# Design review: a minibinder for a bacterial N-acetyltransferase domain-containing protein

The target is a bacterial N-acetyltransferase domain-containing protein.

Target sequence: MIYTNSLDSITTDMLNGFFVDWPDPPNTQTHLKLLKNSSNVIIALDDTTNDVVGFITAISDGVLSAYIPFLEVLPEYKNQGIGKELVNRMMKELSDIYMIDLCCDDDLVSYYEGFSMMKTNGMIVRNYHRQAGIK

Starting binder: GDIVLTEEEKDYLVALYRRKRAEFKEARRNGTKAEIRRALAEKQTVMKILWRAGYYIEVDHFGHNVDD

Predicted complex (target, then binder):
Amino acid sequence: MIYTNSLDSITTDMLNGFFVDWPDPPNTQTHLKLLKNSSNVIIALDDTTNDVVGFITAISDGVLSAYIPFLEVLPEYKNQGIGKELVNRMMKELSDIYMIDLCCDDDLVSYYEGFSMMKTNGMIVRNYHRQAGIK
Amino acid sequence: GDIVLTEEEKDYLVALYRRKRAEFKEARRNGTKAEIRRALAEKQTVMKILWRAGYYIEVDHFGHNVDD
């Protein structure tokens, strides 16, 4: 397993199977655009298949705040410590940022409490017709 | 959406989606990788029908999908 913060070797053919459980997910071209537009990215690569098997992103002002909108590991690669490595690497990259926030489903609250995160309130709205991230 | 459902058809599909969601959660706890993928695909199929009919049930997903 290789972990990198570089997108230089990442192509759309390497990004299959993400956005599990999304009814209208972005395609791989849109996924790659999402990664490239993120302030920070960590990629998990299976060096035997040359596929991306996990990723984490952050959006940050580089001064006070960062938001982590995405952490995903492919179903076939779960229970291997990949998520923990992605989070640990991201938290290291964001160590000089005051606010590091995310929102997650209820079943991940205990997971993130394991990284010393505190549950609090969040506010969301969805533009439901924009889930795929294209016009 | 481009699918039009009666109230009865919508209620049926919502109930079916909730059963498939429960089956998916059980597969995540106790299933093989193949069983997990199959249960997810079944749940997603019903959700896509509801989405095309304009019913955005359980679609406030966050981009966090992980277990170690």
């Amino acid at each position: 397993m290789i972990y990198t913060n570089s997108l230089d070797s990442i192509t759309t053919d390497m990004l299959n199977g993400f956005f599990v459980d999304w009814p209208d997910p972005p395609n791989t071209q849109t996924h790659l655009k999402l990664l490239k537009n993120s302030s920070n990215v960590i990629i998990a690569l299976d060096d035997t298949t040359n596929d991306v098997v996990g990723f984490i992103t952050a959006i940050s002002d580089g001064v006070l705040s960062a938001y982590i909108p995405f952490l995903e590991v492919l179903p076939e690669y779960k229970n291997q410590g990949i998520g923990k490595e992605l989070v640990n690497r991201m938290m290291k990259e964001l160590s000089d940022i005051y606010m590091i926030d995310l929102c997650c489903d209820d079943d991940l609250v205990s997971y993130y409490e394991g990284f010393s995160m505190m549950k609090t309130n969040g506010m969301i709205v969805r533009n439901y017709h924009r889930q795929a991230g294209i016009k | 959406g481009d699918i039009v459902l009666t109230e009865e058809e919508k209620d049926y599909l919502v109930a079916l989606y909730r059963r498939k969601r429960a089956e998916f959660k059980e597969a995540r706890r106790n299933g093989t990788k193949a069983e997990i993928r199959r249960a997810l695909a079944e749940k997603q199929t019903v959700m896509k029908i509801l989405w095309r009919a304009g019913y955005y049930i359980e679609v406030d997903h966050f981009g966090h999908n992980v277990d170690d």

All structures and binding outcomes here are computed predictions, not measurements.

## Trial 1

The pair p.Leu40His + p.Asp68Ser leaves predicted binding about unchanged. In the binder's second helix, position 40 trades packing against target Val20 for a hydrogen bond to target Asp21. At the binder's C-terminus, Ser68 gives up the aspartate's hydrogen bonds to target Gly83, Lys84 and Tyr111 and only grazes Asn79. Those bonds may be dispensable, or their loss offset. The starting design stays.

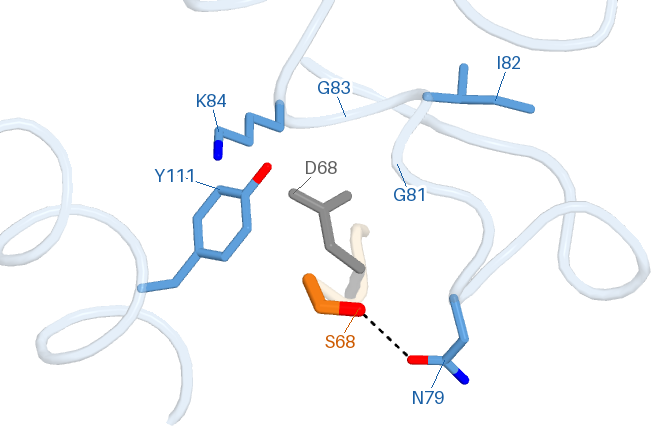
The site of p.Asp68Ser, with the old side chain gray, the new one orange, and target residues including Asn79, Gly83 and Tyr111 blue. Each close-up shows one of several predicted models, with close polar atoms joined by dashes; a bond that most other predictions lack is treated as absent in the text.

## Trial 2

Predicted binding with p.Trp51Phe + p.Tyr56Ile + p.Gly63Trp worsens. The variant cannot be placed reliably, so only the old contacts offer clues. Binder Trp51 and Tyr56 both rest against target Tyr128, while binder Gly63 pairs its backbone with that of target Leu71. A tryptophan may be too bulky for so close an approach, although its effect is not isolated.

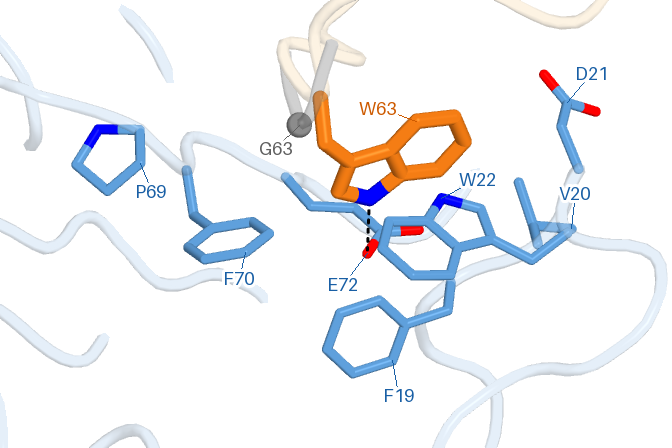
Binder p.Gly63Trp with target residues including Trp22, Pro69 and Phe70.

## Trial 3

Computed for p.Trp51Leu + p.Phe62Lys: weaker binding to the target. No dependable pose emerges. Both substitutions remove aromatic rings from the binder: Trp51 covers target Pro23, Asp24, Tyr128 and Gln131, and Phe62 lies against target Cys103, Cys104, Asp105 and Ile124. Leucine may cover its patch less well, and lysine may dislike partial burial.

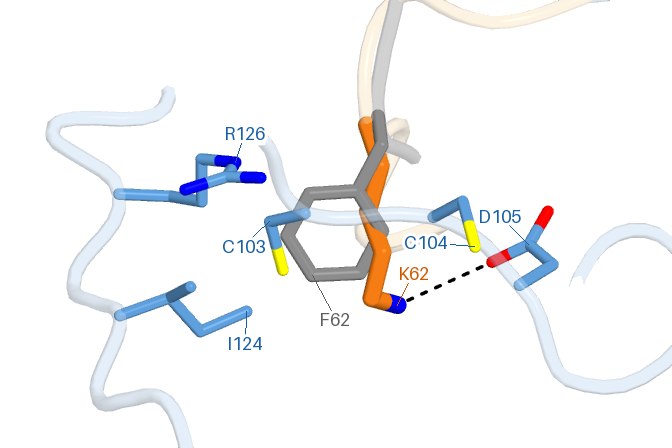
Binder p.Phe62Lys with target Cys103, Cys104, Asp105, Ile124 and Arg126.

## Trial 4

The binder is altered by p.Leu40Val + p.Phe62Ser. Its predicted grip on the target is thereby greatly tightened. Binder Val40 keeps the contact with target Val20 and adds Pro75. Binder Ser62 sheds most of the ring's packing, but its backbone now hydrogen-bonds to target Trp22 and Asp105.

Elsewhere, Arg21 in the binder's first helix gains salt bridges to target Asp21, Asp105 and Asp107. The smaller side chains may let the binder settle against this acidic patch, though neither can be credited alone. Both carry forward in the best design so far.

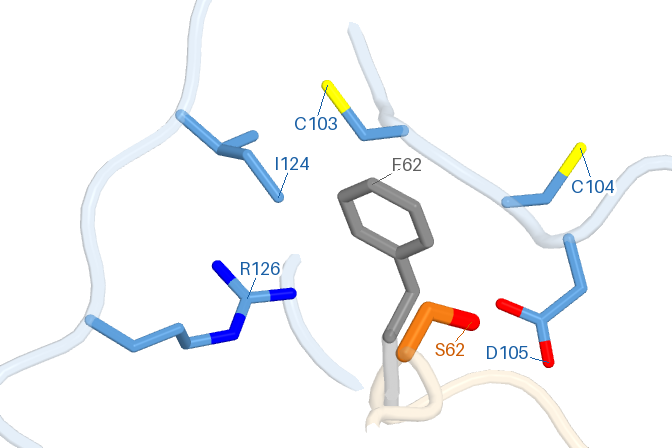
Binder p.Phe62Ser with target residues including Cys104, Asp105 and Ile124.

## Trial 5

The pair p.Ile36Glu + p.Arg37Ala greatly weakens predicted binding, and the variant's placement is uncertain. In the best design so far, binder Ile36 sits against target Pro75 and Lys78, while binder Arg37 only brushes target Glu76. Putting a charge in place of a hydrophobic contact on the second helix is a plausible cause.

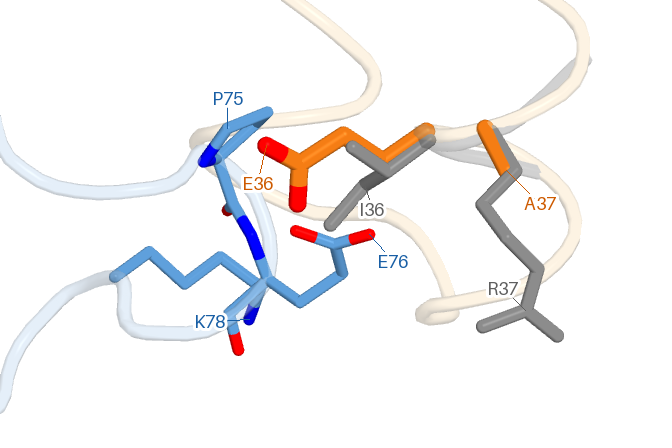
The p.Ile36Glu + p.Arg37Ala variant laid onto the earlier design's pose, with target Pro75, Glu76 and Lys78.

## Trial 6

Modelled binding with p.Trp51Val + p.His64Leu worsens sharply. Binder His64 occupies a pocket formed by target Ile68, Pro69, Leu102, Cys104 and Tyr112, hydrogen-bonding to Tyr112 and the backbones of Ile68, Pro69 and Cys103. Leucine still packs there, but its side chain cannot make those bonds. Binder Val51 also loses steady contact with the target, so either substitution could be costly.

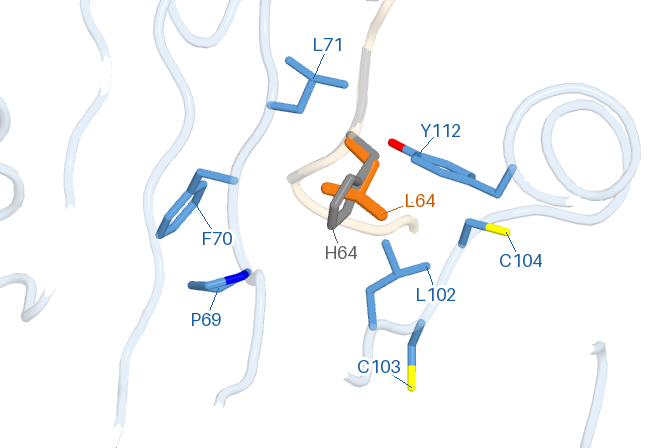
Binder p.His64Leu with target residues including Pro69, Leu102 and Tyr112.

## Trial 7

Computed for p.Arg28Tyr + p.Gly63Tyr + p.His64Val: much weaker binding. Each new binder residue packs against the target, but each loses hydrogen bonding: Tyr28 to the backbone of target Val73, Tyr63 to that of target Leu71, and Val64 throughout the histidine's pocket. Packing seems a poor replacement for these directional bonds.

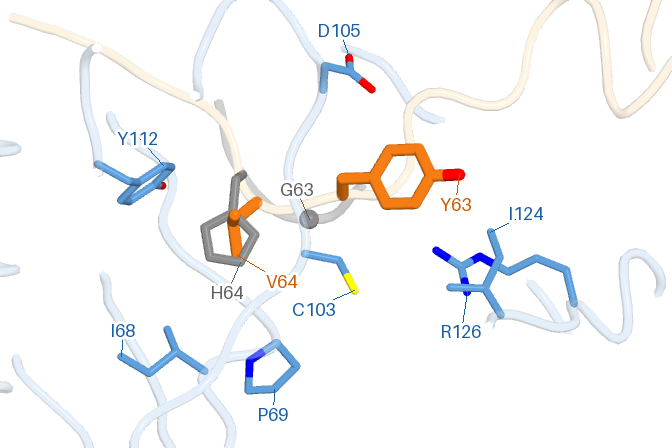
Binder p.Gly63Tyr + p.His64Val with target residues including Pro69, Cys103, Tyr112 and Ile124.

## Trial 8

The binder is altered by p.Tyr56Leu + p.His64Phe. Its predicted grip is greatly loosened, with no trustworthy pose to inspect. Phenylalanine keeps a ring at binder position 64 but lacks histidine's nitrogens, suggesting that aromatic shape alone does not satisfy the pocket. Removing binder Tyr56, which leans on target Tyr128, may also contribute.

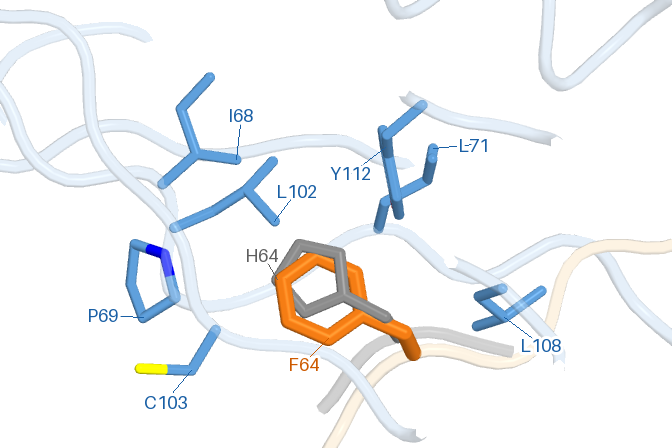
Binder p.His64Phe with target residues including Ile68, Pro69 and Tyr112.

## Trial 9

The combination p.Arg21Leu + p.Lys43Thr + p.Asp60Leu greatly weakens predicted binding. The new arrangement is unresolved, but all three original binder residues form salt bridges: Arg21 with the target's acidic patch, Lys43 with target Asp21, and Asp60 with target Arg126. Losing so much charge complementarity at once probably explains the result.

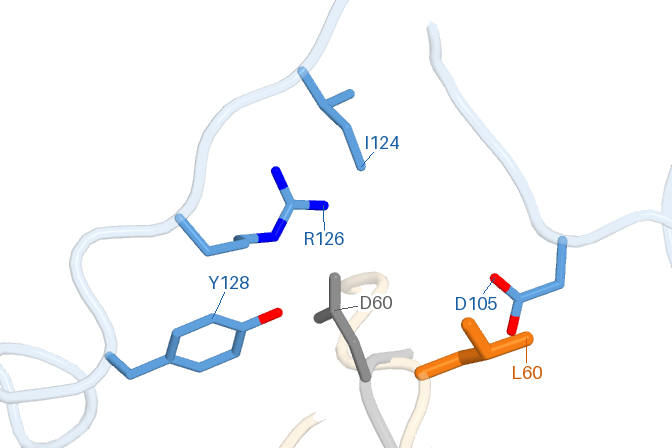
Binder p.Asp60Leu with target Asp105, Ile124, Arg126 and Tyr128.

## Trial 10

Predicted binding with p.Lys33Tyr + p.Ser62Ile + p.Asp67Ser worsens greatly, and the complex cannot be modelled with confidence. Beforehand, binder Lys33 rests on target Glu76, and binder Asp67 scarcely reaches target Lys78 and Asn79. A β-branched isoleucine at binder position 62 might distort the backbone that bonds to target Trp22 and Asp105, but this is conjecture.

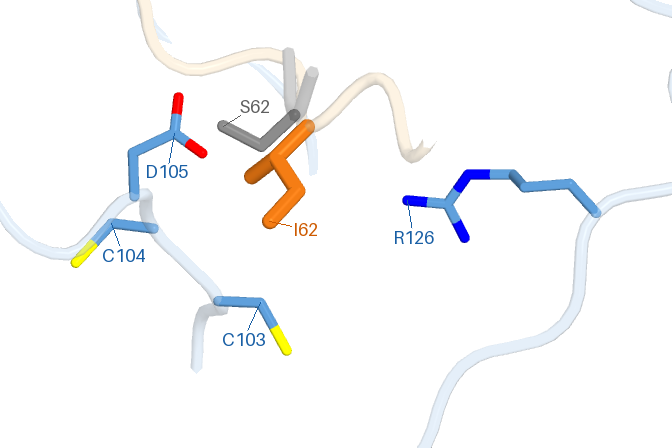
Binder p.Ser62Ile with target Cys103, Cys104, Asp105 and Arg126.

## Trial 11

Computed for p.Trp51Phe + p.Ile57Glu: tighter binding to the target. Binder Phe51 covers target Pro23, Asp24, Tyr128 and Gln131 just as tryptophan does, and binder position 57 only skims target Tyr128 before and after. The contacts do not explain the gain. Both substitutions join the best design so far, which suggests that Phe51 is not the main problem in trial 2.

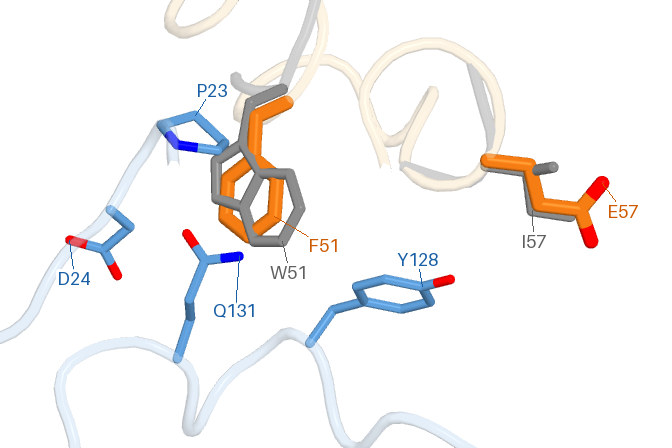
Binder p.Trp51Phe + p.Ile57Glu with target Pro23, Asp24, Tyr128 and Gln131.

## Trial 12

The binder is altered by p.Gln44Tyr + p.His61Asn. Its modelled grip is thereby loosened. Binder Tyr44 exchanges a hydrogen bond to the backbone of target Val20 for packing against Pro23. Binder Asn61 bonds to the backbone of target Asp21 but loses the histidine's hold on Asp105. The bridge from binder Arg21 to target Asp107 also disappears, so the new contacts apparently fail to repay these polar losses.

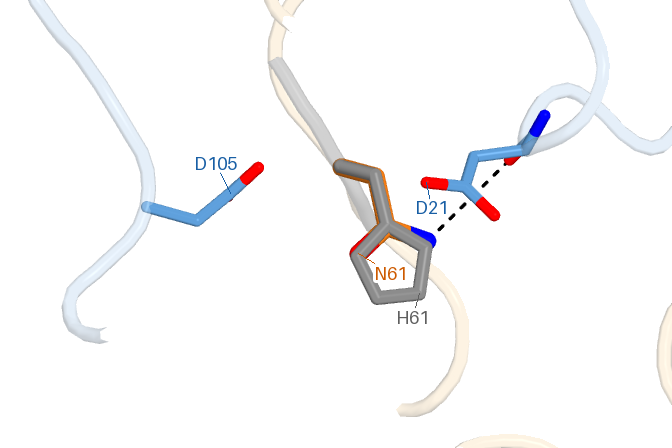
Binder p.His61Asn with target Asp21 and Asp105.

## Trial 13

The pair p.Arg28Asp + p.Ser62Trp weakens predicted binding. Locally, both look favorable: binder Asp28 forms a salt bridge with target Lys78, and binder Trp62 keeps its backbone bonds while spreading onto target Cys103, Ile124 and Arg126. The cost may lie farther along the loop, where binder Asn65 loses its bond to target Asp21 and binder Val66 leaves target Val73.

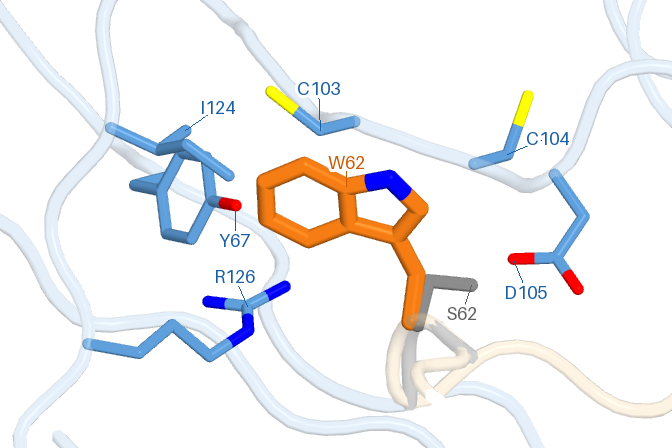
Binder p.Ser62Trp with target residues including Cys103, Ile124 and Arg126.

## Trial 14

Computed binding with p.Arg29Asp + p.His64Val + p.Asp68Leu worsens sharply. Of the histidine's pocket, binder Val64 touches only target Pro69. Binder Leu68 stays against target Tyr111 without the aspartate's hydrogen bonds, and binder position 29 loses an already marginal contact. The salt bridges from binder Arg21 to target Asp21 and binder Lys25 to target Asp107 also go. The underfilled pocket is a likely contributor.

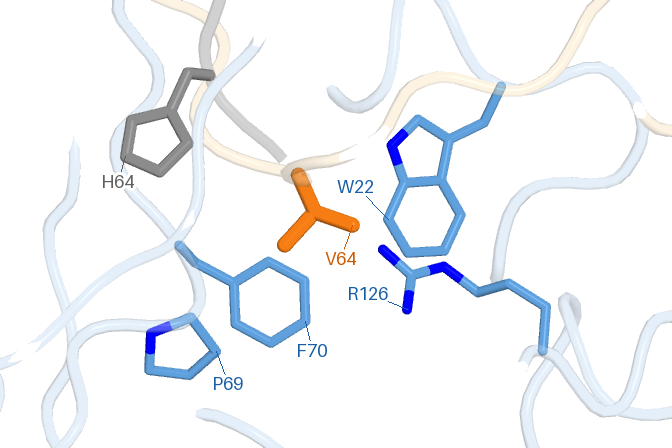
The site of p.His64Val, with the old binder laid onto the new pose beside target Trp22, Pro69, Phe70 and Arg126.

## Trial 15

Computed for p.Phe51Trp + p.Ser62Phe: essentially unaltered binding. Both restore starting residues, and neither is kept. Binder Trp51 covers the same patch as phenylalanine. Binder Phe62 regains packing against target Cys103 and Ile124, keeping the backbone bond to Asp105 but not to Trp22. Phenylalanine thus appears tolerable here, a caution against crediting trial 4 to serine alone.

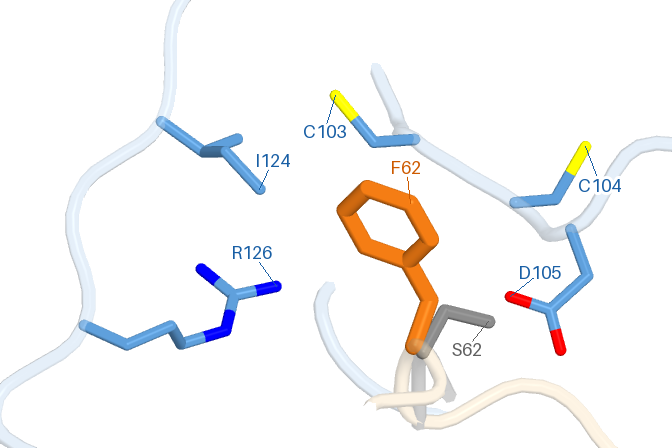
Binder p.Ser62Phe with target residues including Cys103, Asp105 and Ile124.

## Trial 16

The binder is altered by p.Met47Arg + p.Tyr56Leu + p.His61Tyr. Its expected grip is greatly loosened, and no reliable placement results. Binder Met47 lies along target Asp21, Trp22 and Pro23, while binder His61 links target Asp21, Trp22 and Asp105. Larger side chains may crowd this junction. As in trials 2 and 8, the loss of binder Tyr56 is another candidate.

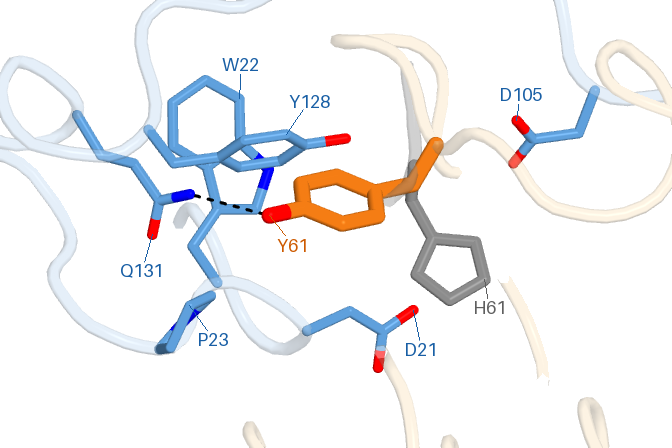
Binder p.His61Tyr with target residues including Asp21, Trp22 and Asp105.

## Trial 17

The combination p.Val40Leu + p.Gly63Ala + p.Asp68Tyr weakens modelled binding. Binder Leu40 still meets target Val20, and binder Tyr68 swaps the aspartate's hydrogen bonds for one to target Ser110. Binder Ala63 stays paired with target Leu71 and adds contact with Trp22 and Phe70. However, binder His61 and Ser62 both lose their backbone bonds to target Trp22, hinting that even a methyl group at position 63 displaces the loop.

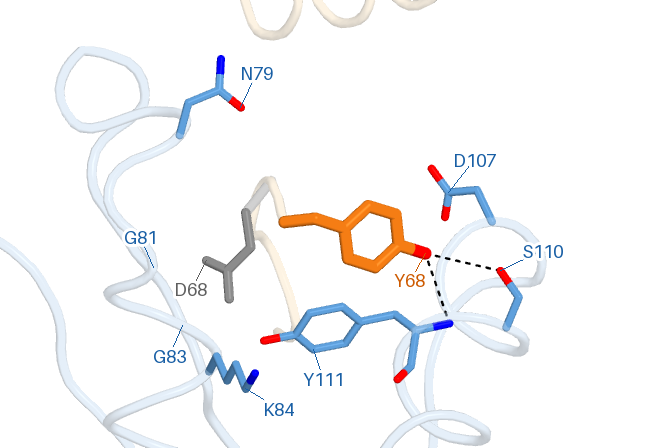
Binder p.Asp68Tyr with target residues including Gly83, Ser110 and Tyr111.

## Trial 18

Predicted binding with p.Met47Gln + p.Asn65Ser + p.Asp68Ile improves. Binder Gln47 remains against target Pro23 and adds a hydrogen bond to the backbone of Asp21. Binder Ser65 preserves the asparagine's contacts with target Asp21, Leu71, Glu72 and Val73. Binder Ile68 abandons the aspartate's bonds to lie against target Asp107 and Leu108. Binder Arg28 and Arg37 also gain bonds to the backbones of target Val73 and Gly17, respectively, so better seating of the helices may contribute. All three substitutions are kept, with their separate effects unknown.

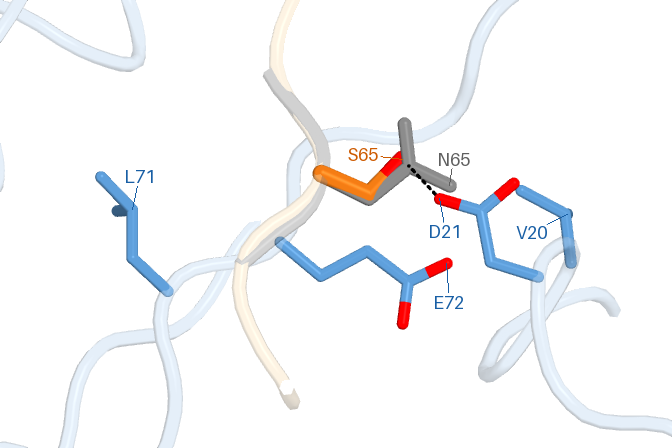
Binder p.Asn65Ser with target Val20, Asp21, Leu71 and Glu72.

## The resulting design

The overall best is the trial 18 design, predicted to bind far better than the start. It carries p.Leu40Val + p.Met47Gln + p.Trp51Phe + p.Ile57Glu + p.Phe62Ser + p.Asn65Ser + p.Asp68Ile.

Final binder: GDIVLTEEEKDYLVALYRRKRAEFKEARRNGTKAEIRRAVAEKQTVQKILFRAGYYEEVDHSGHSVDI

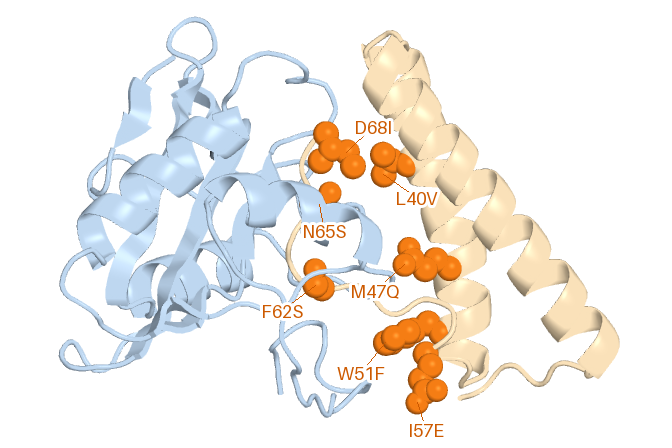
The whole final complex, with the target pale blue, the binder pale orange and side chains that differ from the start as orange spheres.

## What this target wants from a binder

Every trial combines substitutions, so preferences at single positions are inferences. The predictions favor a binder loop whose backbone at positions 63 and 65 pairs with target Leu71 and Val73. They favor glycine at 63 and histidine at 64, which both fills the pocket by target Tyr112 and supplies its hydrogen bonds. Binder His61 and Ser62 tie this loop to target Trp22 and Asp105, although phenylalanine also serves at 62.

Around the loop, the predictions favor complementary charges: binder Arg21, Lys25 and Lys43 facing the target's aspartates, and binder Asp60 facing target Arg126. Hydrophobic binder residues at 36 and 40 suit target Pro75 and Val20, glutamines at binder 44 and 47 reach the target backbone around Asp21, and aromatic rings at binder 51 and 56 cover target Tyr128. Binder position 68 need not be acidic.

The predictions argue against nonpolar replacements for binder His64, any added bulk at 63, aliphatic residues at 51 or 56, and removing the salt bridges together. Extra packing generally fares poorly when it costs the hydrogen bonds that hold binder residues 61 to 65 against the target.